# Fitting an antibody Fv to an acidic surface of CcbP

The site on CcbP, a calcium-binding protein from Anabaena, posed a problem of mixed chemistry. Its helices and loops presented carboxylates, which are costly to take out of water, right beside aliphatic and aromatic side chains that are favorable to bury. An antibody Fv had to accommodate both. Nothing here was measured experimentally: the structures and the effects on binding were all computed.

Target sequence: MSDMELDEVRENRIKNEIIVDAMDKEDRAMGWYYYLDECLNFPFNAKWTKKGRKGTTPKEKVVEVLGMATEEECLRDMVVEVVEVDGSDEDVFTAKLSELQVLETDEETMEALADWYYWLGRGYKF

Starting Fv: VH: QVQLQQPGTELVNPGASLKMSCKTSGYTFTLYKMHWVKQTPGQGLEWIGAIRGGSGQTSYSQKFKGKATLTTDTSSSTAYMQLSSLTSEDSAVYYCARLYGYAFAYWGQGTSVTVSS VL: QIVLTQSPSSLAVSVGEKVTLSCKSSQSLFDRNHKGNALAWYQQKSGRSPKLLLHWASTRYSGVPDRFTGSGSGTDFTLTISSVKAEDLAVYYCQQSLEEPWTFGGGTKLEIK

Modelled complex:
């Protein structure tokens, strides 16, 4: 994870625009929350991988990402609301963005997700 | 293009309250905090506090707690600061400002407040 | 709170001269999260809002002429104007954003002879 290659464009966007005036952990989380809430064009499809029992193959499902979860739910991680593509509307649940592999979507959404995955890949913390 | 619009001049009586505006355009109001800065000849530049546009969460310099109250109206992309119990020591220019990279890159033109005695 | 001390309080120089302004902080301004010094420099002309010159101690803001350079780290910072122009008549402020309350230096007034 911390072996993600340094990307000066993403470093500058994160430092200067995303967490631009954050002063503590919750503030940094909110910087990311509002950035992703604004820049991700919901809905979009992703593969959700749930880690299975020890020693088993992880489960994969295709989900539709509906929106960011609540601010309170995003204080420690970036969490989204999802539904299985073939499920009913009543099967909405939450997943961490780290559990998703985005499928092709528009450039704005891909770029913002790439910023978040870059943050995680660098091992940065709130 | 980021713009912060403030009223230019306010003449007020001692003991009154004053609510001043900072109307924004050219960016998504909810993404950023709005900061407020006081400038006087004797005290220079002083940070008053900040309010996050999206959540309305505030932080204040201890010096200004009880003096300044920060609010927002997200529907009009406007930040407000209210000053209470005005005295001549509150006569100053008050700026709203927004950051880029942990520095004040965007400033309003300032509201000059004169508290007559 | 972090105290910033600027020196000199004022100076007068001729056009074309090199100017060096000092800002000293009561504690280190190094931000471990961003791996940089949380210090900015502003220029303020009479009757106008401050204008950002530099942030992260040495990074020029967009549109700022390259005659303005910043240096220093930790507690000692310097703004240098390599060849002063008449339009550089202003007060210069440093400001820290490492911790709230954010604080400014007292300013250095630059006059042109």
């Amino acid at each position: 994870m911390s072996d993600m290659e340094l990307d000066e464009v993403r470093e500058n966007r994160i430092k200067n625009e995303i967490i631009v005036d954050a002063m503590d952990k919750e503030d940094r989380a909110m910087g990311w929350y509002y950035y992703l809430d604004e820049c991700l064009n919901f809905p979009f499809n992703a593969k959700w991988t749930k880690k299975g029992r020890k020693g088993t193959t992880p489960k994969e499902k295709v989900v539709e990402v509906l929106g960011m979860a609540t601010e309170e739910e995003c204080l420690r991680d970036m969490v989204v609301e999802v539904v299985e593509v073939d499920g009913s509307d009543e099967d909405v649940f939450t997943a961490k963005l780290s559990e998703l592999q985005v499928l092709e979507t528009d450039e704005e959404t891909m770029e913002a997700l790439a910023d978040w995955y870059y943050w995680l890949g660098r091992g940065y913390k709130f | 293009q980021v713009q912060l619009q403030q009223p230019g001049t306010e003449l007020v009586n001692p003991g009154a309250s004053l609510k001043m505006s900072c109307k924004t355009s050219g960016y998504t109001f909810t993404l950023y905090k709005m900061h407020w800065v006081k400038q006087t000849p004797g005290q220079g530049l002083e940070w008053i506090g900040a309010i996050r546009g999206g959540s309305g969460q505030t932080s204040y310099s201890q010096k200004f707690k009880g003096k300044a109250t920060l609010t927002t109206d997200t529907s009009s992309s406007t930040a407000y600061m209210q000053l209470s119990s005005l005295t001549s020591e509150d006569s100053a220019v008050y700026y709203c400002a927004r950051l880029y990279g942990y520095a004040f890159a965007y400033w309003g033109q300032g509201t000059s407040v004169t508290v007559s005695s | 709170q972090i105290v910033l001390t600027q020196s000199p309080s004022s100076l007068a120089v001729s056009v074309g001269e090199k100017v060096t302004l000092s800002c000293k902080s009561s504690q280190s301004l190094f931000d471990r999260n961003h791996k940089g010094n949380a210090l900015a420099w502003y220029q303020q002309k009479s009757g106008r809002s401050p204008k950002l010159l530099l942030h992260w101690a040495s990074t020029r803001y967009s549109g700022v002429p390259d005659r303005f350079t910043g240096s220093g780290s930790g507690t000692d910072f310097t703004l240098t104007i390599s060849s002063v122009k008449a339009e550089d008549l202003a007060v210069y402020y440093c400001q820290q954003s490492l911790e709230e309350p954010w604080t400014f230096g007292g300013g250095t007034k630059l006059e042109i002879k």

Numbering is sequential along each chain and follows no antibody scheme. Binder residues are marked VH or VL. A script chose the mutations and made each candidate from the parent sequence, the best design up to that point.

## CDR-H1 and the light-chain edge

VH Leu31Phe came out behind in the prediction. Leucine in this CDR-H1 position had rested against target Tyr34 and Glu38. The phenyl ring kept Tyr34 but exchanged Glu38 for Tyr35, and VH Arg52 lost its salt bridge to target Asp27. The larger side chain may have shifted the fit enough to disturb that pairing.

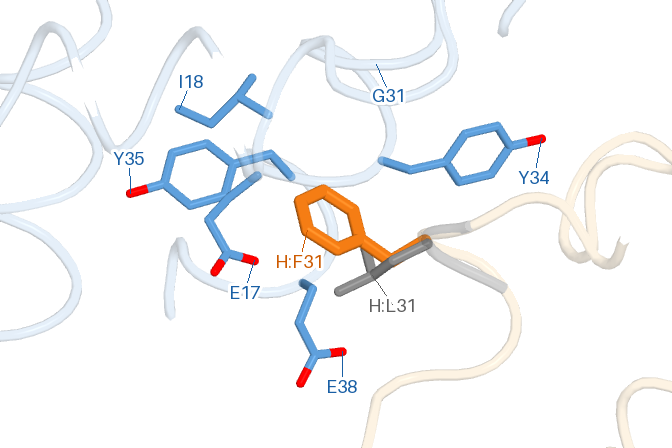
VH Leu31Phe near target Tyr34, Tyr35 and Glu38, with the old side chain gray, the new one orange and target residues blue. The close-ups each come from a single predicted structure, whose polar contacts are dashed; the text goes by what most predictions agree on, which may be fewer bonds.

With VL Asn33Tyr and VL Glu99Gln together, computed binding went up, and both entered the parent sequence. The CDR-L1 asparagine had only grazed target Arg28, whereas tyrosine lay against Arg28 and Phe126 and hydrogen-bonded to the Lys125 backbone. In CDR-L3, glutamine stayed as marginal to target Met23 as glutamate had been. Target Asp21 meanwhile lost its hydrogen bond to VH His35 and its packing with VH Tyr102. The new ring contacts could explain the gain, as could removing a negative charge near an acidic target, but neither mutation was tested alone.

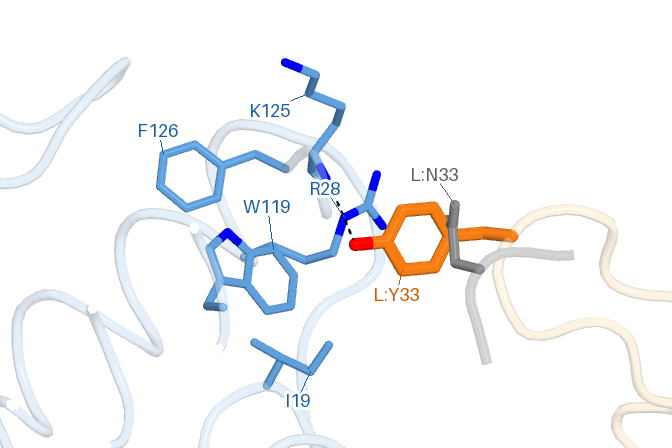
VL Asn33Tyr with target Arg28, Trp119, Lys125 and Phe126.

## Around target Asp27 and Met23

VH Arg52Glu was predicted to be severely damaging. The CDR-H2 arginine had formed a salt bridge with target Asp27 while leaning on Met30 and Tyr34. Glutamate gave up those contacts and put one carboxylate beside another, probably turning attraction into repulsion.

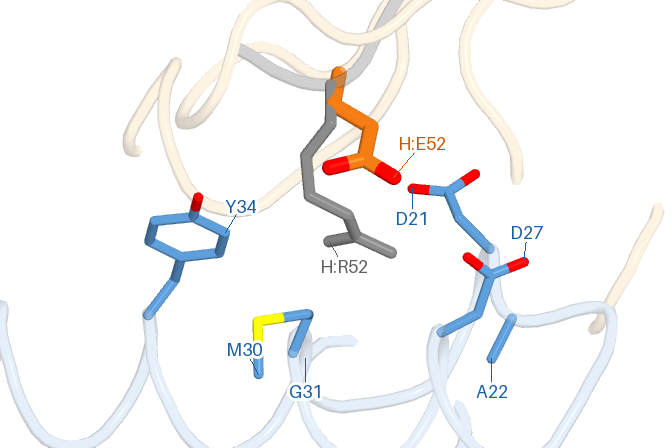
VH Arg52Glu with target Asp27, Met30 and Tyr34.

VL Leu98Ile left computed binding essentially unchanged and was not kept. Either isomer merely brushed target Met23 from CDR-L3, so moving the branch point presumably mattered little.

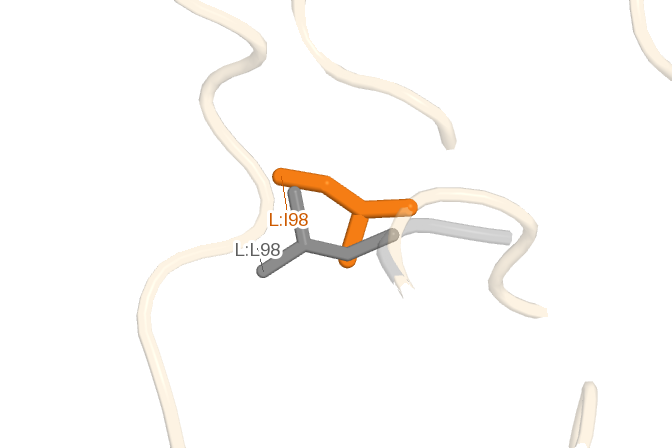
VL Leu98Ile, with no target residue near enough to be drawn.

## CDR-H3 and its neighbors

Computed binding fell sharply with VH Tyr102Val. This CDR-H3 tyrosine had hydrogen-bonded to the backbone of target Ile19 and Ala22 and packed against Val20 and Ala22. Valine, short and without a hydroxyl, scarcely reached Val20. The bond from VH His35 to target Asp21 returned but evidently did not compensate.

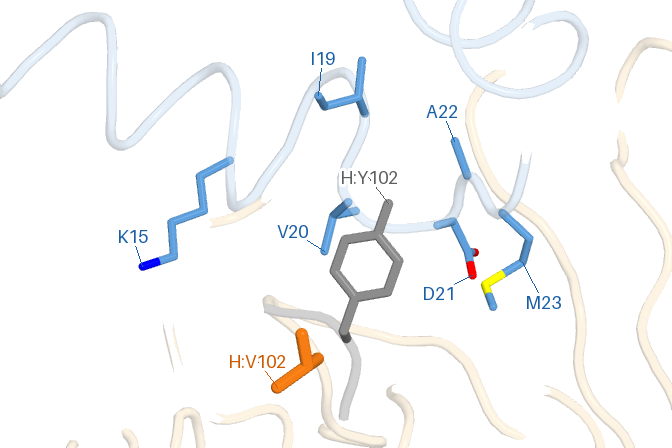
VH Tyr102Val beside the target loop from Ile19 to Met23.

The candidate combining VH Tyr32Ser and VH Gly101Arg came out far behind in the prediction. In the parent sequence, the CDR-H1 tyrosine had contacted target Glu17 and Val20, and the glycine had lightly touched Asn16 and Val20. The mutant could not be placed reliably on the target, so its contacts were unknown, and the loss could not be assigned to either mutation.

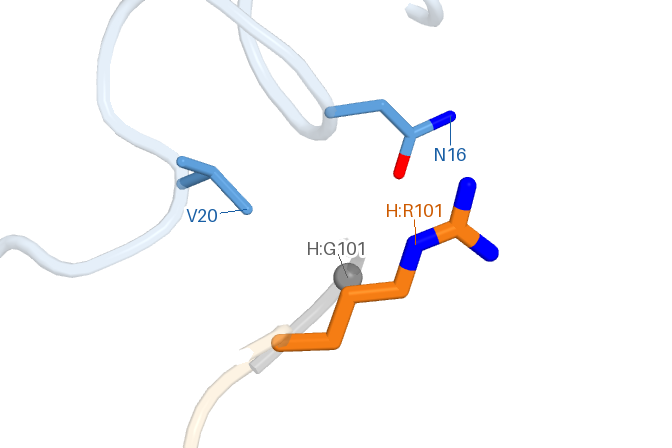
VH Gly101Arg with target Asn16 and Val20.

The predicted effect of VH Tyr102Leu was negative. Leucine lost the tyrosine's bonds to the target backbone and only skimmed Val20 and Met23. Hydrogen bonds appeared from VH His35 to target Asp21 and from VL Trp56 to target Asn16, while VL Tyr33 lost its packing against target Phe126. Taken with valine, this suggested that hydrophobic bulk alone could not replace a ring carrying a hydroxyl.

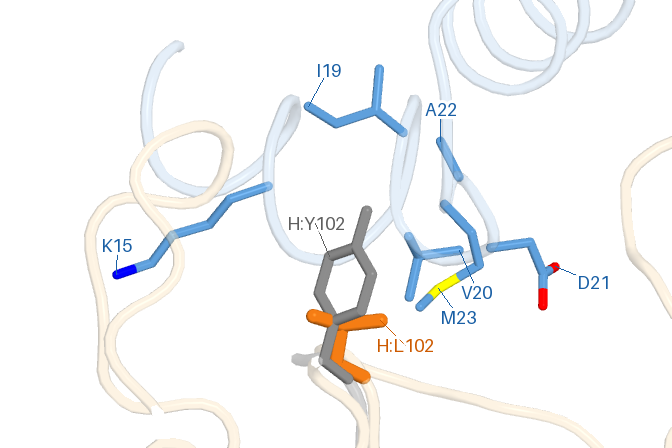
VH Tyr102Leu with target Ile19, Val20, Ala22 and Met23.

## CDR-H2 beside target Tyr34

VH Ser55Asp was predicted to be advantageous and joined the parent sequence. Serine had packed against target Tyr34 and made a backbone hydrogen bond to it, whereas aspartate hardly touched it, so the local contacts did not explain the gain. Elsewhere, VH His35 regained its bond to target Asp21, and VH Tyr102 recovered its packing with Asp21 and a main-chain bond to Val20. VH Lys33 lost a backbone bond to target Asp21, and VH Leu99 lost its packing with target Val20. The benefit may have come from this resettling of the interface.

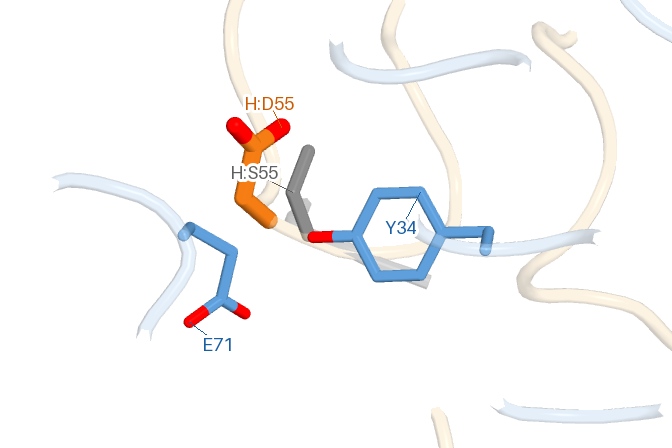
VH Ser55Asp with target Tyr34 and Glu71.

## CDR-H3 against target Asn16

VH Gly101Thr sent computed binding steeply down. Glycine had made a main-chain hydrogen bond with the backbone of target Asn16, and with threonine no dependable binding geometry emerged. A β-branched side chain may have obstructed that close approach.

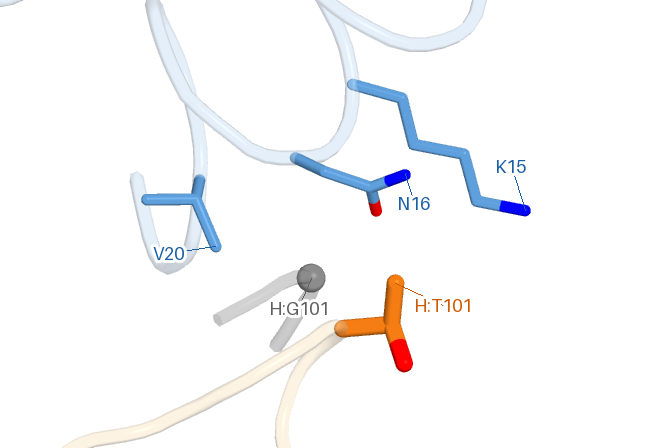
VH Gly101Thr with target Lys15, Asn16 and Val20.

For VH Gly101Trp, the predicted effect was also strongly negative. Again no reliable complex showed what became of the bond to target Asn16. Since small and large replacements both fared badly, the position probably needed glycine's lack of a side chain or its backbone freedom. The earlier arginine-containing candidate fitted that reading.

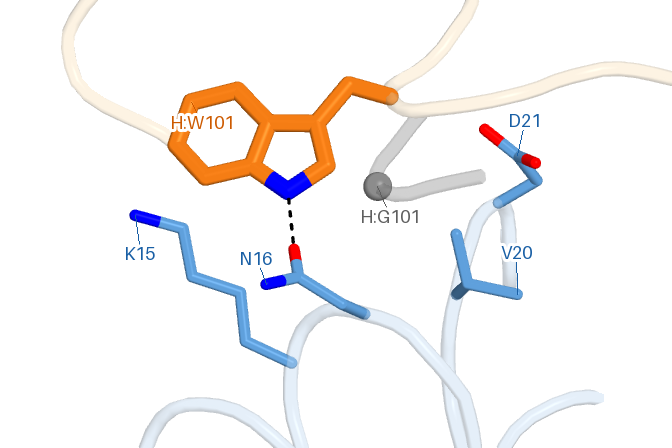
VH Gly101Trp with target Lys15, Asn16, Val20 and Asp21.

VH Tyr100Leu finished far behind the parent sequence in the prediction. Tyrosine had lain across target Asn16 and Glu17, while the placement of the leucine candidate was uncertain. A flat ring with a polar tip may suit those polar helix residues better than a branched hydrocarbon does.

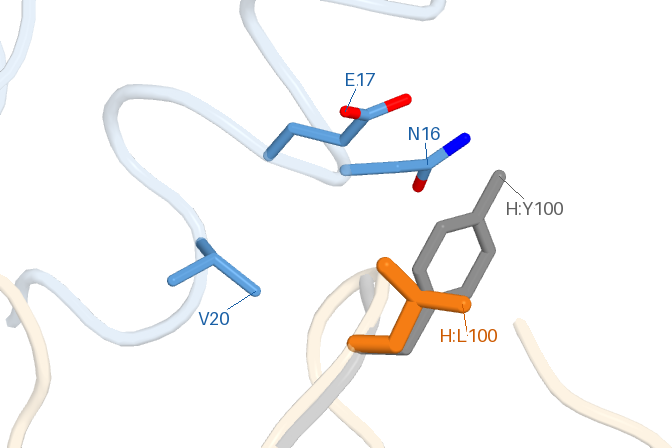
VH Tyr100Leu, laid onto the parent's pose, with target Asn16, Glu17 and Val20.

## CDR-H1 across the target loop and helices

Together, VH Tyr32His and VH Gly54Ser lowered computed binding markedly. Histidine replaced the tyrosine's packing against target Val20 with glancing contacts to Glu17, Val20 and Asp21. In CDR-H2, serine touched target Tyr34 but lacked the glycine's backbone bond to it. Target Asp21 traded its bond to VH His35 for one to the VH Lys33 backbone. VH Tyr102 switched from a main-chain to a side-chain bond with the target Val20 backbone, and VL Tyr33 lost packing with target Lys125. The contributions of the two mutations could not be separated.

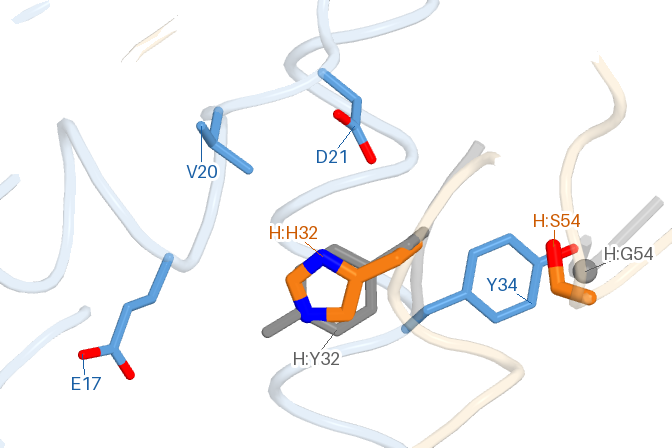
VH Tyr32His and VH Gly54Ser with target Glu17, Val20, Asp21 and Tyr34.

VH His35Lys was predicted to be damaging. Histidine had hydrogen-bonded to target Asp21, but lysine made only slight contact with it despite the complementary charge. The flexible amine apparently could not reproduce the geometry of the imidazole.

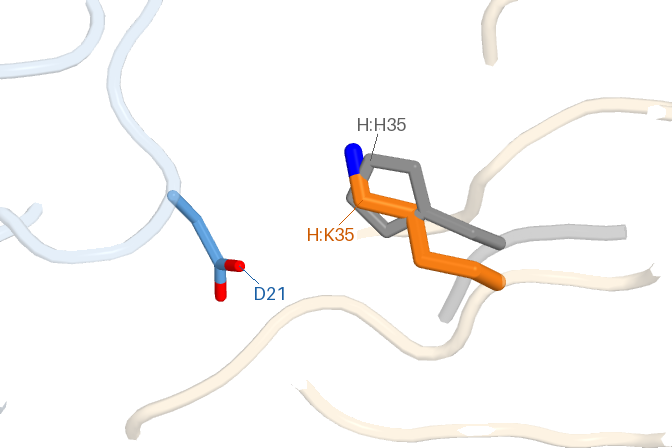
VH His35Lys with target Asp21.

VH Leu31Arg came out far ahead in the prediction, and this candidate became the parent sequence. Where leucine had simply rested against target Tyr34 and Glu38, arginine formed a salt bridge with Glu38, hydrogen-bonded to the Glu17 backbone and packed along Tyr34 and Tyr35. Its long chain and guanidinium group seemed to satisfy both the aromatic and the acidic character of this patch.

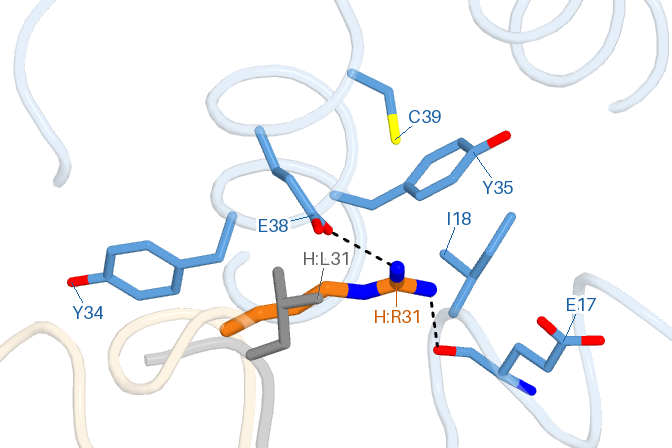
VH Leu31Arg with target Glu17, Tyr34, Tyr35 and Glu38.

With VH Arg31Trp, computed binding dropped a long way. The indole touched target Tyr34, Tyr35, Glu38 and Cys39 but supplied neither the salt bridge nor the bond to Glu17. Also lost were hydrogen bonds from VH Thr28 to target Glu38 and from VH Gly54 to target Tyr34, along with the packing of VH Tyr100 against target Glu17. As with phenylalanine, aromatic bulk here appeared to come at the expense of polar contacts.

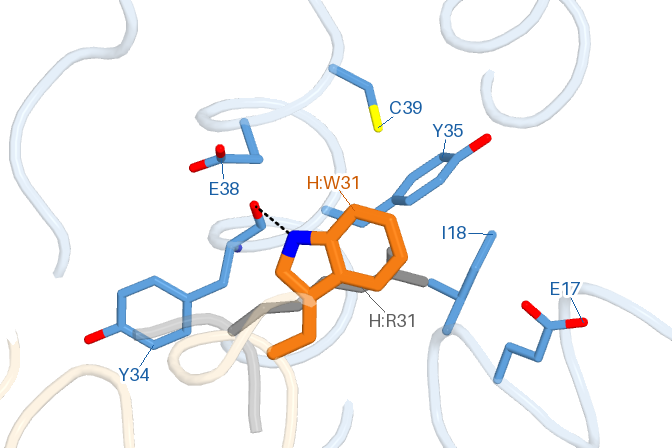
VH Arg31Trp with target Glu17, Tyr34, Tyr35, Glu38 and Cys39.

## The interface as a whole

The best design carried VH Leu31Arg, VH Ser55Asp, VL Asn33Tyr and VL Glu99Gln. Its interface was modelled with confidence, and it came out far ahead of the starting Fv in the prediction.

Final Fv: VH: QVQLQQPGTELVNPGASLKMSCKTSGYTFTRYKMHWVKQTPGQGLEWIGAIRGGDGQTSYSQKFKGKATLTTDTSSSTAYMQLSSLTSEDSAVYYCARLYGYAFAYWGQGTSVTVSS VL: QIVLTQSPSSLAVSVGEKVTLSCKSSQSLFDRYHKGNALAWYQQKSGRSPKLLLHWASTRYSGVPDRFTGSGSGTDFTLTISSVKAEDLAVYYCQQSLQEPWTFGGGTKLEIK

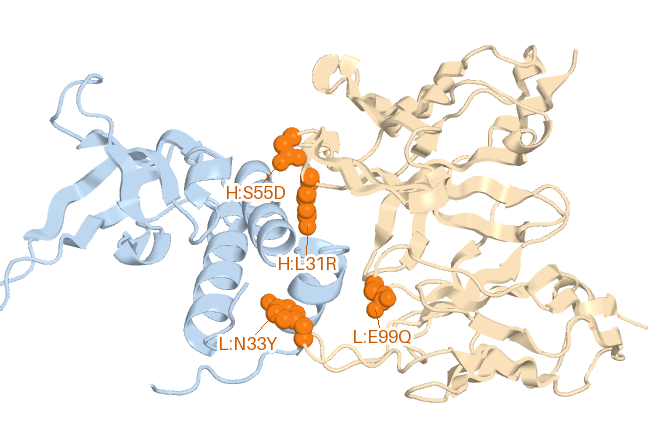
The final complex, with the target pale blue, the binder pale orange and the side chains that differ from the start as orange spheres.

The predictions favored positive charge where it could reach a target carboxylate and also pack: VH Arg31 at Glu38, and VH Arg52 at Glu26 and Asp27. At target Asp21 they preferred VH His35 to lysine, so charge alone seemed insufficient. Along the target stretch from Asn16 to Met23, they favored VH Tyr100, Gly101 and Tyr102, with rings for packing, a hydroxyl for the exposed backbone and glycine for close approach.

With less certainty, because the mutations came in pairs, they favored VL Tyr33 against target Arg28 and Phe126, a neutral VL Gln99, and keeping VH Tyr32 and Gly54. VH Asp55 was preferred for unclear reasons, even though it ended up near the like charge of target Glu26. The predictions argued against an acid at VH 52, large aromatics at VH 31, aliphatic replacements for the CDR-H3 tyrosines at VH 100 and 102, and adding a side chain at VH 101.